# Antibody mutations against a Mor transcription activator domain-containing protein

Target sequence: MAAVPESLACLLDSVDEDIVLAFIEGTQGQRISVPKQAEGSRLAAVYGLEIARALCRAWGGDKYVVPSCRWWRAKKYADKGLPVSDIAGRLGITRGSTYELLNRSGATLSSSRRQWQDDRQTSLF

Starting Fv, with each chain numbered sequentially: VH: EVQLVESGGGVVQPGRSLRLSCAASEFTFSDYAMHWVRQAPGKGLEWVALITYDGSQKYYADSVKGRFTISRDNSKNTLYLQMNSLRAEDTAVYYCARDAFTLFNPIGGLDVWGQGTTVTVSS VL: EIVMTQSPAFMSATPGDKVNISCKASQDIQDMLNWYQQKPGEAAIFIIQEATTLLPGISPRFSGSGYGTDFTLTINNIESEDAAYYFCLQEYLLPLTFGGGTKVEIK

This is the structural model for those sequences.
Amino acid sequence: MAAVPESLACLLDSVDEDIVLAFIEGTQGQRISVPKQAEGSRLAAVYGLEIARALCRAWGGDKYVVPSCRWWRAKKYADKGLPVSDIAGRLGITRGSTYELLNRSGATLSSSRRQWQDDRQTSLF
Amino acid sequence: EVQLVESGGGVVQPGRSLRLSCAASEFTFSDYAMHWVRQAPGKGLEWVALITYDGSQKYYADSVKGRFTISRDNSKNTLYLQMNSLRAEDTAVYYCARDAFTLFNPIGGLDVWGQGTTVTVSS
Amino acid sequence: EIVMTQSPAFMSATPGDKVNISCKASQDIQDMLNWYQQKPGEAAIFIIQEATTLLPGISPRFSGSGYGTDFTLTINNIESEDAAYYFCLQEYLLPLTFGGGTKVEIK
């Protein structure tokens, strides 16, 4: 929470991480007009009421830019056990940049990061 | 080019049923929410129904709720409107329309329309 | 449900005129108002997105303005091919609702 931007934190405060991840994967970088009311909205019809309520609460009446937050997404993909090449593909960046993001994602990924560095560091850096 | 083609219109008596189809081509149909919109002779457009990309949610105008059912078959790239208990006021040209508001495009608009199919409900 | 009041219902214009079409919403819809053109016997064409954004392929003679409840479609230097039925559509809340339409004829 403290390590993520407000544009992501507002979703994570009340919405399941897998739902938030799917939303960001589909819309990152897009600018969304957020209605003041979630119920009956087009946002709710497409993204579900949980996402719509979170956006309307934090951004109602405003424009919302969906965050990319590649380090957070990289962390989620690594936690799911995806190989680094798949993570890089999903993020649209190089494997080297993916290793940098995983390294920066902190202690929750230290076993992933340590295993990654132990097993693959010499081949990539 | 992206295309929507409606079919199944015709002349029917009040109280009868019709099923409209809308065939989609040249885009990934399963990514898009879909709508039915109608226009009575000499009148403005009226939104009829919406179905989400996976069919999990359906929404209707009050004028048709309980009588019409929107559905889709993503394996056949086809949208449907089952119209039951038809009334004279349901007489219109029926259009299917693609919703630009998708999981991949959060800015709305009915960006692709079909040519329409005519439904006439008359004694 | 949100009522869209469109005016005028009909107008006649001369080539070269500037034409304004009004849509008023019964409540604040922010900028979630789209404009469409429909020629007789044809499917509607999306011309203005979110009150002001001109769609690709649409003549720059068209423009949109407004926010909240009052919206205007403007056609500058109107041409004979612009004779059509014009509609606004609000996408703020379901059910989606259209304005009553404006028939534009060119003398």
């Amino acid at each position: 929470m403290a390590a993520v931007p407000e544009s992501l934190a507002c979703l994570l405060d009340s919405v399941d991480e897998d739902i938030v991840l799917a939303f960001i994967e589909g819309t990152q970088g897009q600018r969304i007009s957020v209605p003041k009311q979630a119920e009956g909205s087009r946002l709710a019809a497409v993204y579900g009421l949980e996402i719509a309520r979170a956006l309307c609460r934090a951004w109602g009446g405003d424009k919302y830019v969906v965050p990319s937050c590649r380090w957070w997404r990289a962390k989620k993909y690594a936690d799911k056990g995806l190989p680094v090449s798949d993570i890089a593909g999903r993020l649209g960046i190089t494997r080297g940049s993916t290793y940098e993001l995983l390294n920066r994602s902190g202690a929750t990924l230290s076993s992933s990061r340590r295993q990654w560095q132990d097993d693959r560091q010499t081949s990539l850096f | 080019e992206v295309q929507l083609v409606e079919s199944g219109g015709g002349v029917v008596q009040p109280g009868r049923s019709l099923r409209l189809s809308c065939a989609a081509s040249e885009f990934t149909f399963s990514d898009y929410a879909m709508h039915w919109v109608r226009q009575a002779p000499g009148k403005g457009l009226e939104w009829v129904a919406l179905i989400t990309y996976d069919g999990s949610q359906k929404y209707y105008a009050d004028s048709v709720k309980g009588r019409f059912t929107i559905s889709r078959d993503n394996s056949k790239n086809t949208l449907y409107l089952q119209m039951n208990s038809l009334r004279a006021e349901d007489t219109a040209v029926y259009y299917c329309a693609r919703d630009a508001f998708t999981l991949f495009n959060p800015i709305g608009g009915l960006d692709v329309w079909g040519q329409g199919t005519t439904v006439t409900v008359s004694s | 449900e949100i009522v869209m009041t469109q005016s005028p219902a009909f107008m006649s214009a001369t080539p070269g005129d500037k034409v304004n079409i009004s849509c008023k919403a019964s409540q604040d819809i922010q900028d979630m108002l789209n404009w469409y053109q429909q020629k007789p016997g044809e499917a509607a064409i999306f011309i203005i997105q979110e009150a002001t954004t001109l769609l690709p392929g649409i003549s720059p003679r068209f423009s949109g303005s407004g926010y909240g409840t009052d919206f205007t479609l403007t056609i500058n230097n109107i041409e004979s091919e612009d004779a059509a039925y014009y509609f606004c559509l609000q996408e703020y809340l379901l059910p989606l609702t259209f304005g009553g339409g404006t028939k534009v004829e060119i003398k």

All structures and outcomes here are computed predictions, and none has been measured in a lab.

## Heavy CDR3 and light CDR1

How does heavy F104Y/light M32T affect binding? Predicted binding is greatly impaired, so the starting Fv remains the working design. Originally, heavy Phe104 rests on target Gly26, and light Met32 lies against target Ser33, Val34 and Pro35. The mutant cannot be placed reliably on the target, and the effects of the added hydroxyl and the shorter threonine cannot be separated.

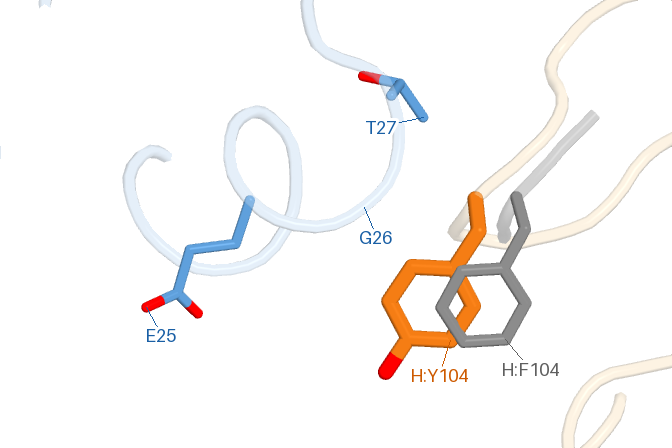
Heavy F104Y beside target Glu25, Gly26 and Thr27, with the old side chain gray, the new one orange and target residues blue. Throughout, dashed lines are the polar contacts of just the one model drawn; the description keeps to bonds found in a majority of the models.

Does heavy L103R outperform the working design? Yes, it is predicted to bind better and is carried forward. Leucine packs against target Tyr47, whereas the longer, charged arginine only grazes target Gly26, Thr27, Val46 and Tyr47. Light Glu50 also loses its hydrogen bond to target Ser33. These contacts do not explain the gain.

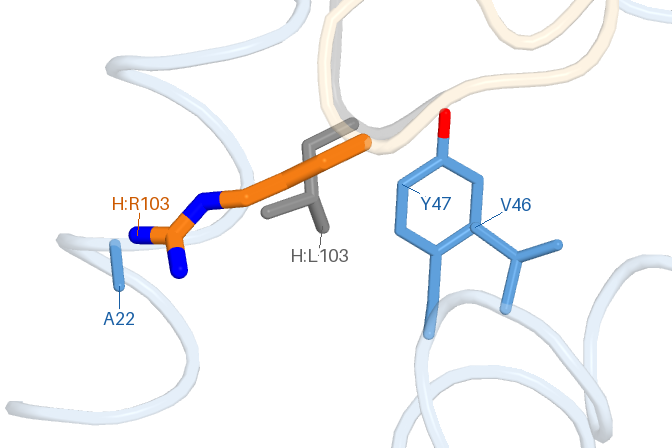
Heavy L103R with target Ala22, Val46 and Tyr47.

Does heavy F104K cost any binding? Yes, predicted binding falls, and phenylalanine stays. Lysine merely brushes target Gly26 and Gln30. Light Glu50 regains its bond to target Ser33, but light Asp31 loses its own, and heavy Pro106 comes off target Tyr47. Glycine leaves the backbone exposed, which may suit a flat ring better than a flexible, charged chain.

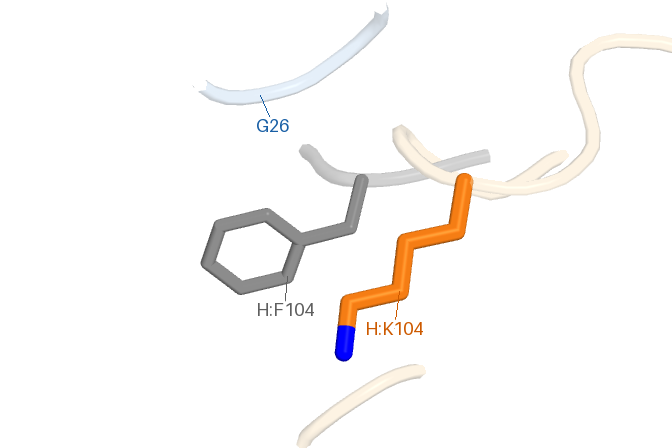
Heavy F104K beside target Gly26.

Is heavy R103V likely to improve, impair or maintain binding? It is predicted to impair binding severely, so arginine is retained. Arginine's glancing contacts around target Val46 and Tyr47 give way to a complex too uncertain to interpret. Valine is short and branches close to the backbone, which may fit this loop poorly.

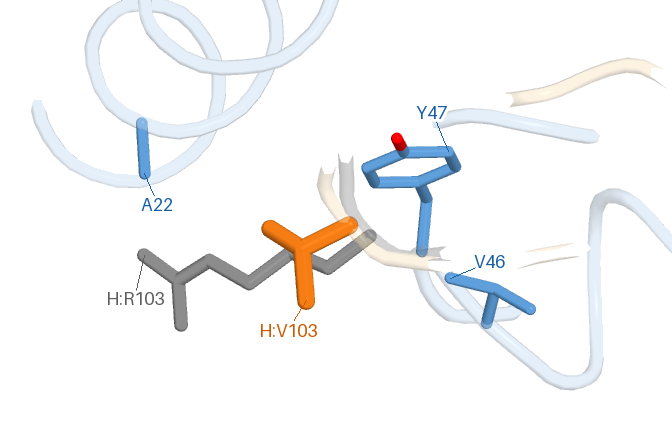
Heavy R103V with target Ala22, Val46 and Tyr47.

## Heavy CDR2 at the target helix

Would heavy T52V leave binding unaffected? No, predicted binding rises, and the mutation joins the working design. Threonine just reaches target Ala45, while valine lightly touches both Ala45 and Val46. Replacing a hydroxyl with a methyl at nearly constant size plausibly gives a better match to these nonpolar helix residues.

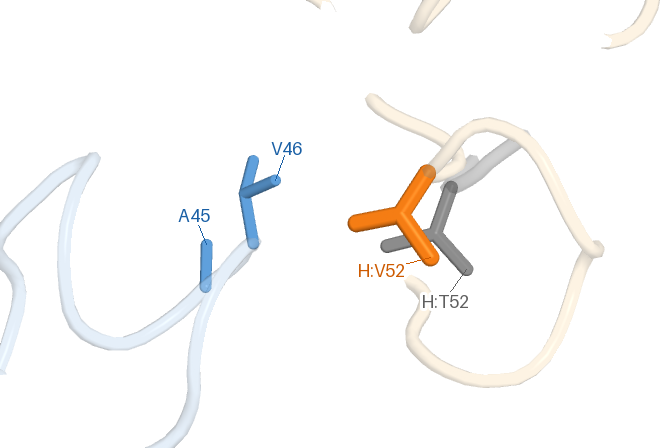
Heavy T52V beside target Ala45 and Val46.

## Around target Gly26, Ser33 and Tyr47

What does heavy F104I do to binding? It impairs predicted binding and is set aside. Isoleucine only skims target Gly26 and Gln30, giving up the ring's packing. In the light chain, Glu50 replaces Asp31 in bonding to target Ser33, Met32 leaves target Val34, and Tyr92 loses its hydrogen bond to the target Lys36 backbone. Being hydrophobic seems insufficient at heavy 104.

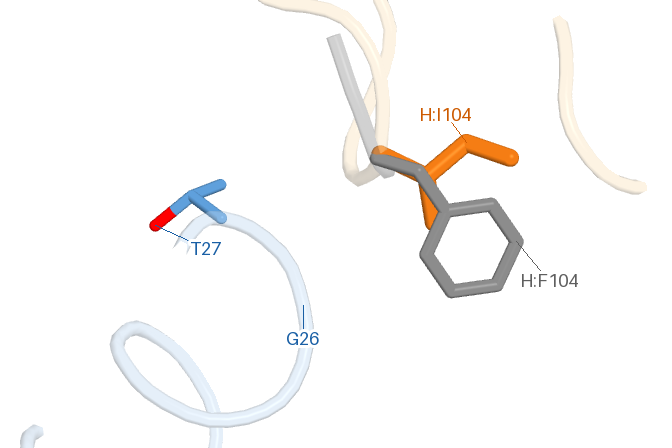
Heavy F104I with target Gly26 and Thr27.

Does light M32V bind better than the working design? No, it is predicted to bind far worse, and methionine stays. Methionine spans target Ser33, Val34 and Pro35, but valine hardly reaches Ser33. Light Leu93 shifts from target Gly40 to Ser41, and light Gln30 gains a hydrogen bond to the target Gly61 backbone. Covering this stretch of strand probably takes methionine's length and flexibility.

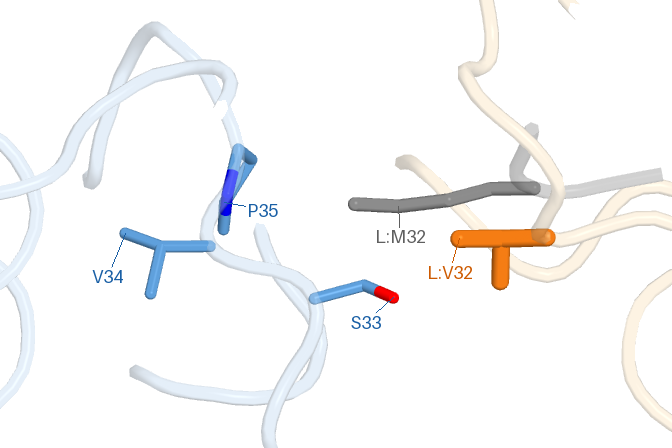
Light M32V with target Ser33, Val34 and Pro35.

With heavy Val52 now present, does heavy R103V cost anything? Yes, modelled binding drops, and arginine is kept. In place of arginine's loose contacts, valine makes a backbone hydrogen bond to target Tyr47, while target Ser33 again trades light Asp31 for light Glu50. The new bond apparently cannot make up for losing the long side chain.

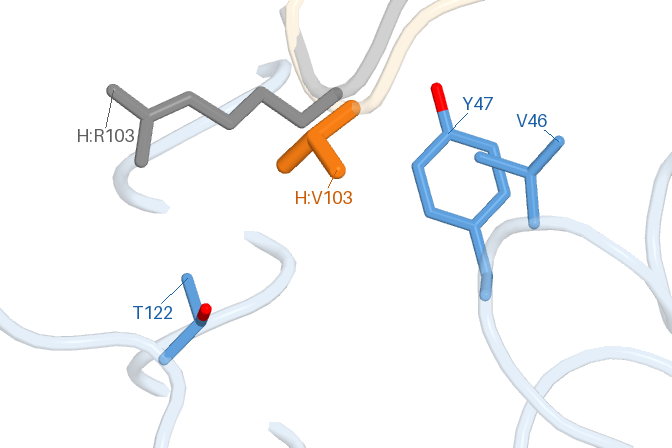
Heavy R103V with target Val46, Tyr47 and Thr122.

Should heavy F104Y alone improve, impair or maintain binding? It is expected to maintain it, leaving the working design unchanged. Tyrosine sits on target Gly26 as phenylalanine does, supporting a preference for an aromatic ring. This points to light M32T as the likelier source of the first mutant's loss, although the background has since changed.

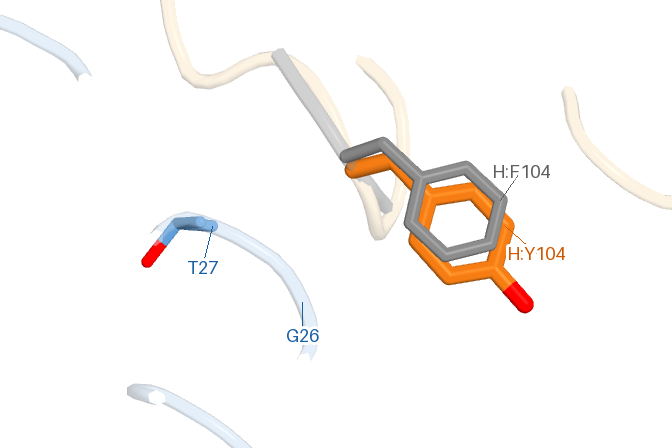
Heavy F104Y beside target Gly26 and Thr27.

## Heavy CDR2 and light CDR3

Is binding unaffected by heavy Q57N/light L94F? No, it is predicted to rise, and both mutations are carried forward. Heavy Gln57 scarcely meets target Ala45, whereas the shorter asparagine hydrogen-bonds to its backbone. Light Phe94 keeps leucine's backbone-to-backbone bond with target Gly40 and packs against target Ser41 and Arg42.

Elsewhere in the light chain, Glu91 gains packing against target Arg42, Leu93 reaches target Ser41, and Glu50 bonds to target Ser33. A better-placed amide and a broader ring could each help, but neither can be credited alone.

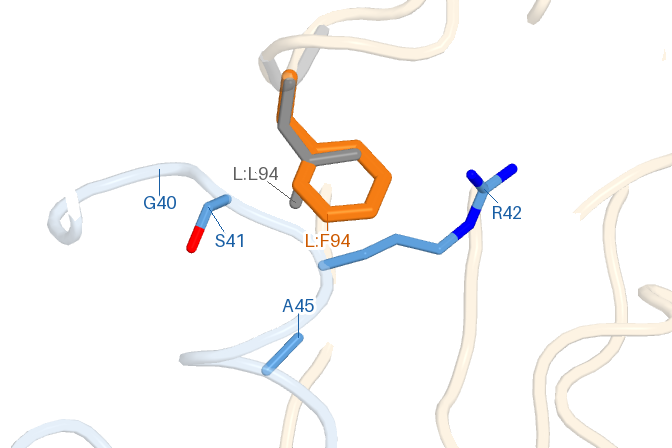
Light L94F with target Gly40, Ser41, Arg42 and Ala45.

## Light CDR1 and the heavy CDR3 tip

How does binding respond to heavy F104L/light Q30E? Predicted binding is impaired, and neither mutation is kept. Leucine still rests on target Gly26. Light Gln30 bonds to the backbones of target Val34 and Lys36 and lies against target Gly61, but glutamate keeps only the Lys36 bond, perhaps because it lacks the amide's hydrogen bond donor.

In the heavy chain, Arg103 packs against target Tyr47 and takes over Thr102's backbone bond to it, while Tyr53 leaves target Val46. Either mutation could account for the decline.

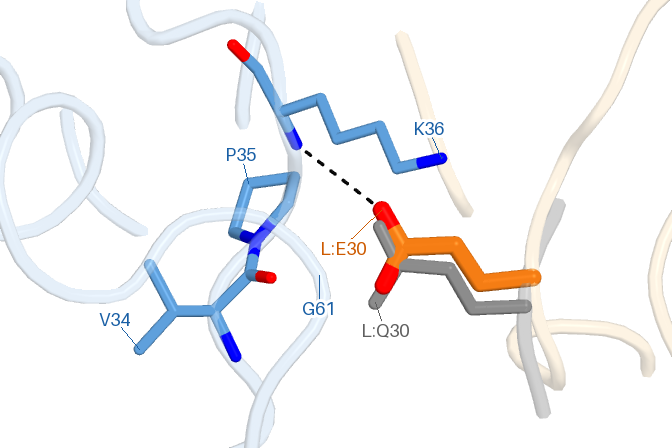
Light Q30E with target Val34, Pro35, Lys36 and Gly61.

Does heavy F101Y outperform the working design? No, predicted binding is on par, so phenylalanine remains. Its ring contacts target Arg42, Leu43, Val46 and Tyr47, and tyrosine keeps all but Leu43. The site seems to accommodate the hydroxyl without benefiting from it.

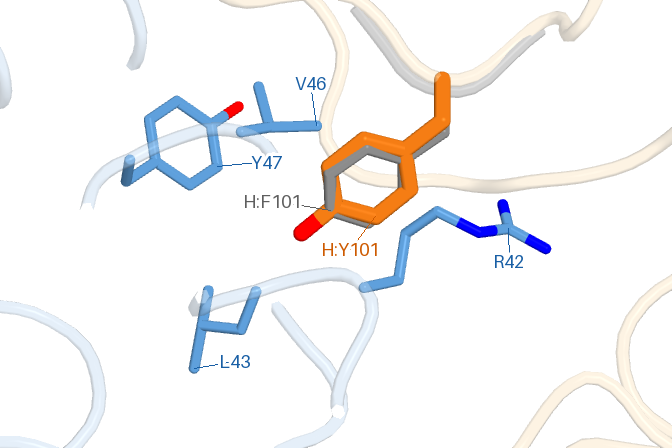
Heavy F101Y with target Arg42, Leu43, Val46 and Tyr47.

Is there a binding cost to heavy R103Y? No, predicted binding holds, though without a gain arginine stays. Tyrosine turns faint contacts into packing against target Gly26, Val46 and Tyr47, with a backbone hydrogen bond to Tyr47. Possibly offsetting this, heavy Thr102 loses its bond to that residue and heavy Tyr53 leaves target Val46. Reach may matter more here than positive charge.

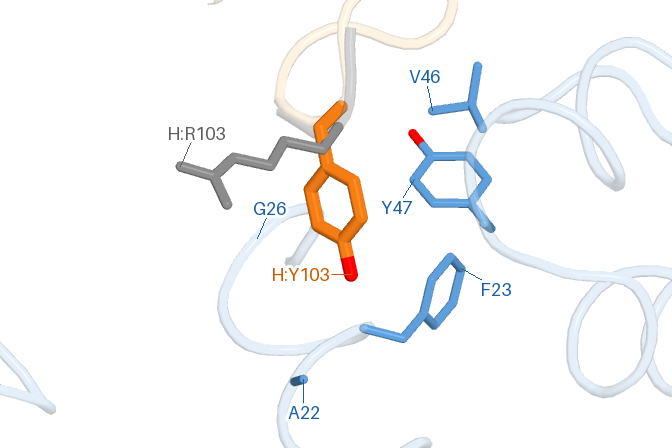
Heavy R103Y with target Ala22, Phe23, Gly26, Val46 and Tyr47.

Would heavy F101Q strengthen, weaken or maintain binding? It is predicted to maintain binding and is not adopted. Glutamine gives up the ring's packing against target Leu43 and Tyr47, keeps Arg42 and Val46, and adds a hydrogen bond to Arg42. Light Phe94 gains contact with target Ala45, while light Gln30, Met32 and Glu50 lose contacts with target Gly61, Val34 and Ser33, respectively. The polar bond may compensate for lost packing.

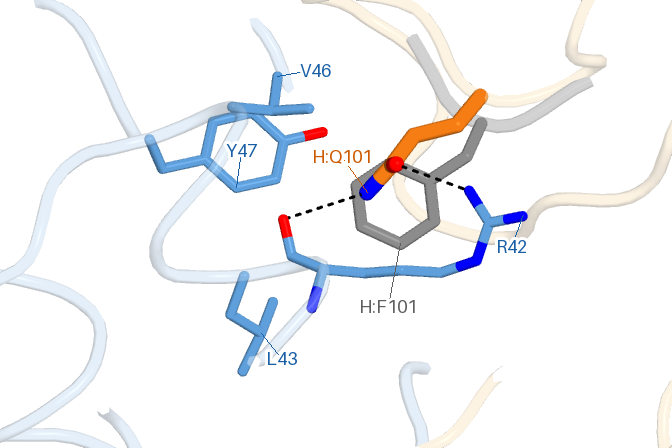
Heavy F101Q with target Arg42, Leu43, Val46 and Tyr47.

## The whole interface

The best design combines heavy T52V/Q57N/L103R with light L94F and is predicted to bind far better than the starting Fv, with a confidently modelled interface.

Final sequence: VH: EVQLVESGGGVVQPGRSLRLSCAASEFTFSDYAMHWVRQAPGKGLEWVALIVYDGSNKYYADSVKGRFTISRDNSKNTLYLQMNSLRAEDTAVYYCARDAFTRFNPIGGLDVWGQGTTVTVSS VL: EIVMTQSPAFMSATPGDKVNISCKASQDIQDMLNWYQQKPGEAAIFIIQEATTLLPGISPRFSGSGYGTDFTLTINNIESEDAAYYFCLQEYLFPLTFGGGTKVEIK

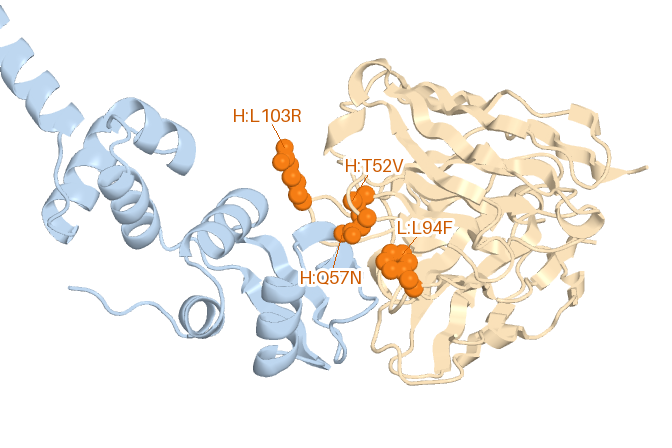
The final complex, with the target pale blue, the binder pale orange and side chains that differ from the start as orange spheres.

The predictions favor an aromatic ring at heavy 104 over target Gly26, and methionine at light 32 along target Ser33 to Pro35. Near target Ala45 to Tyr47, they prefer nonpolar valine at heavy 52 and a long side chain, arginine or tyrosine, at heavy 103. Heavy Asn57 and light Phe94 are favored as a pair, while heavy 101 accepts phenylalanine, tyrosine or glutamine.

Acidic residues meet the target's positive charges in the model, though no mutant tests them. Heavy Asp99 and light Glu91 pair with target Arg42, light Asp28 with target Lys36, and light Asp31 and Glu50 with target Lys63.

The predictions argue against short, branched residues at light 32 and heavy 103, lysine or isoleucine at heavy 104, and the combination of heavy Leu104 with light Glu30.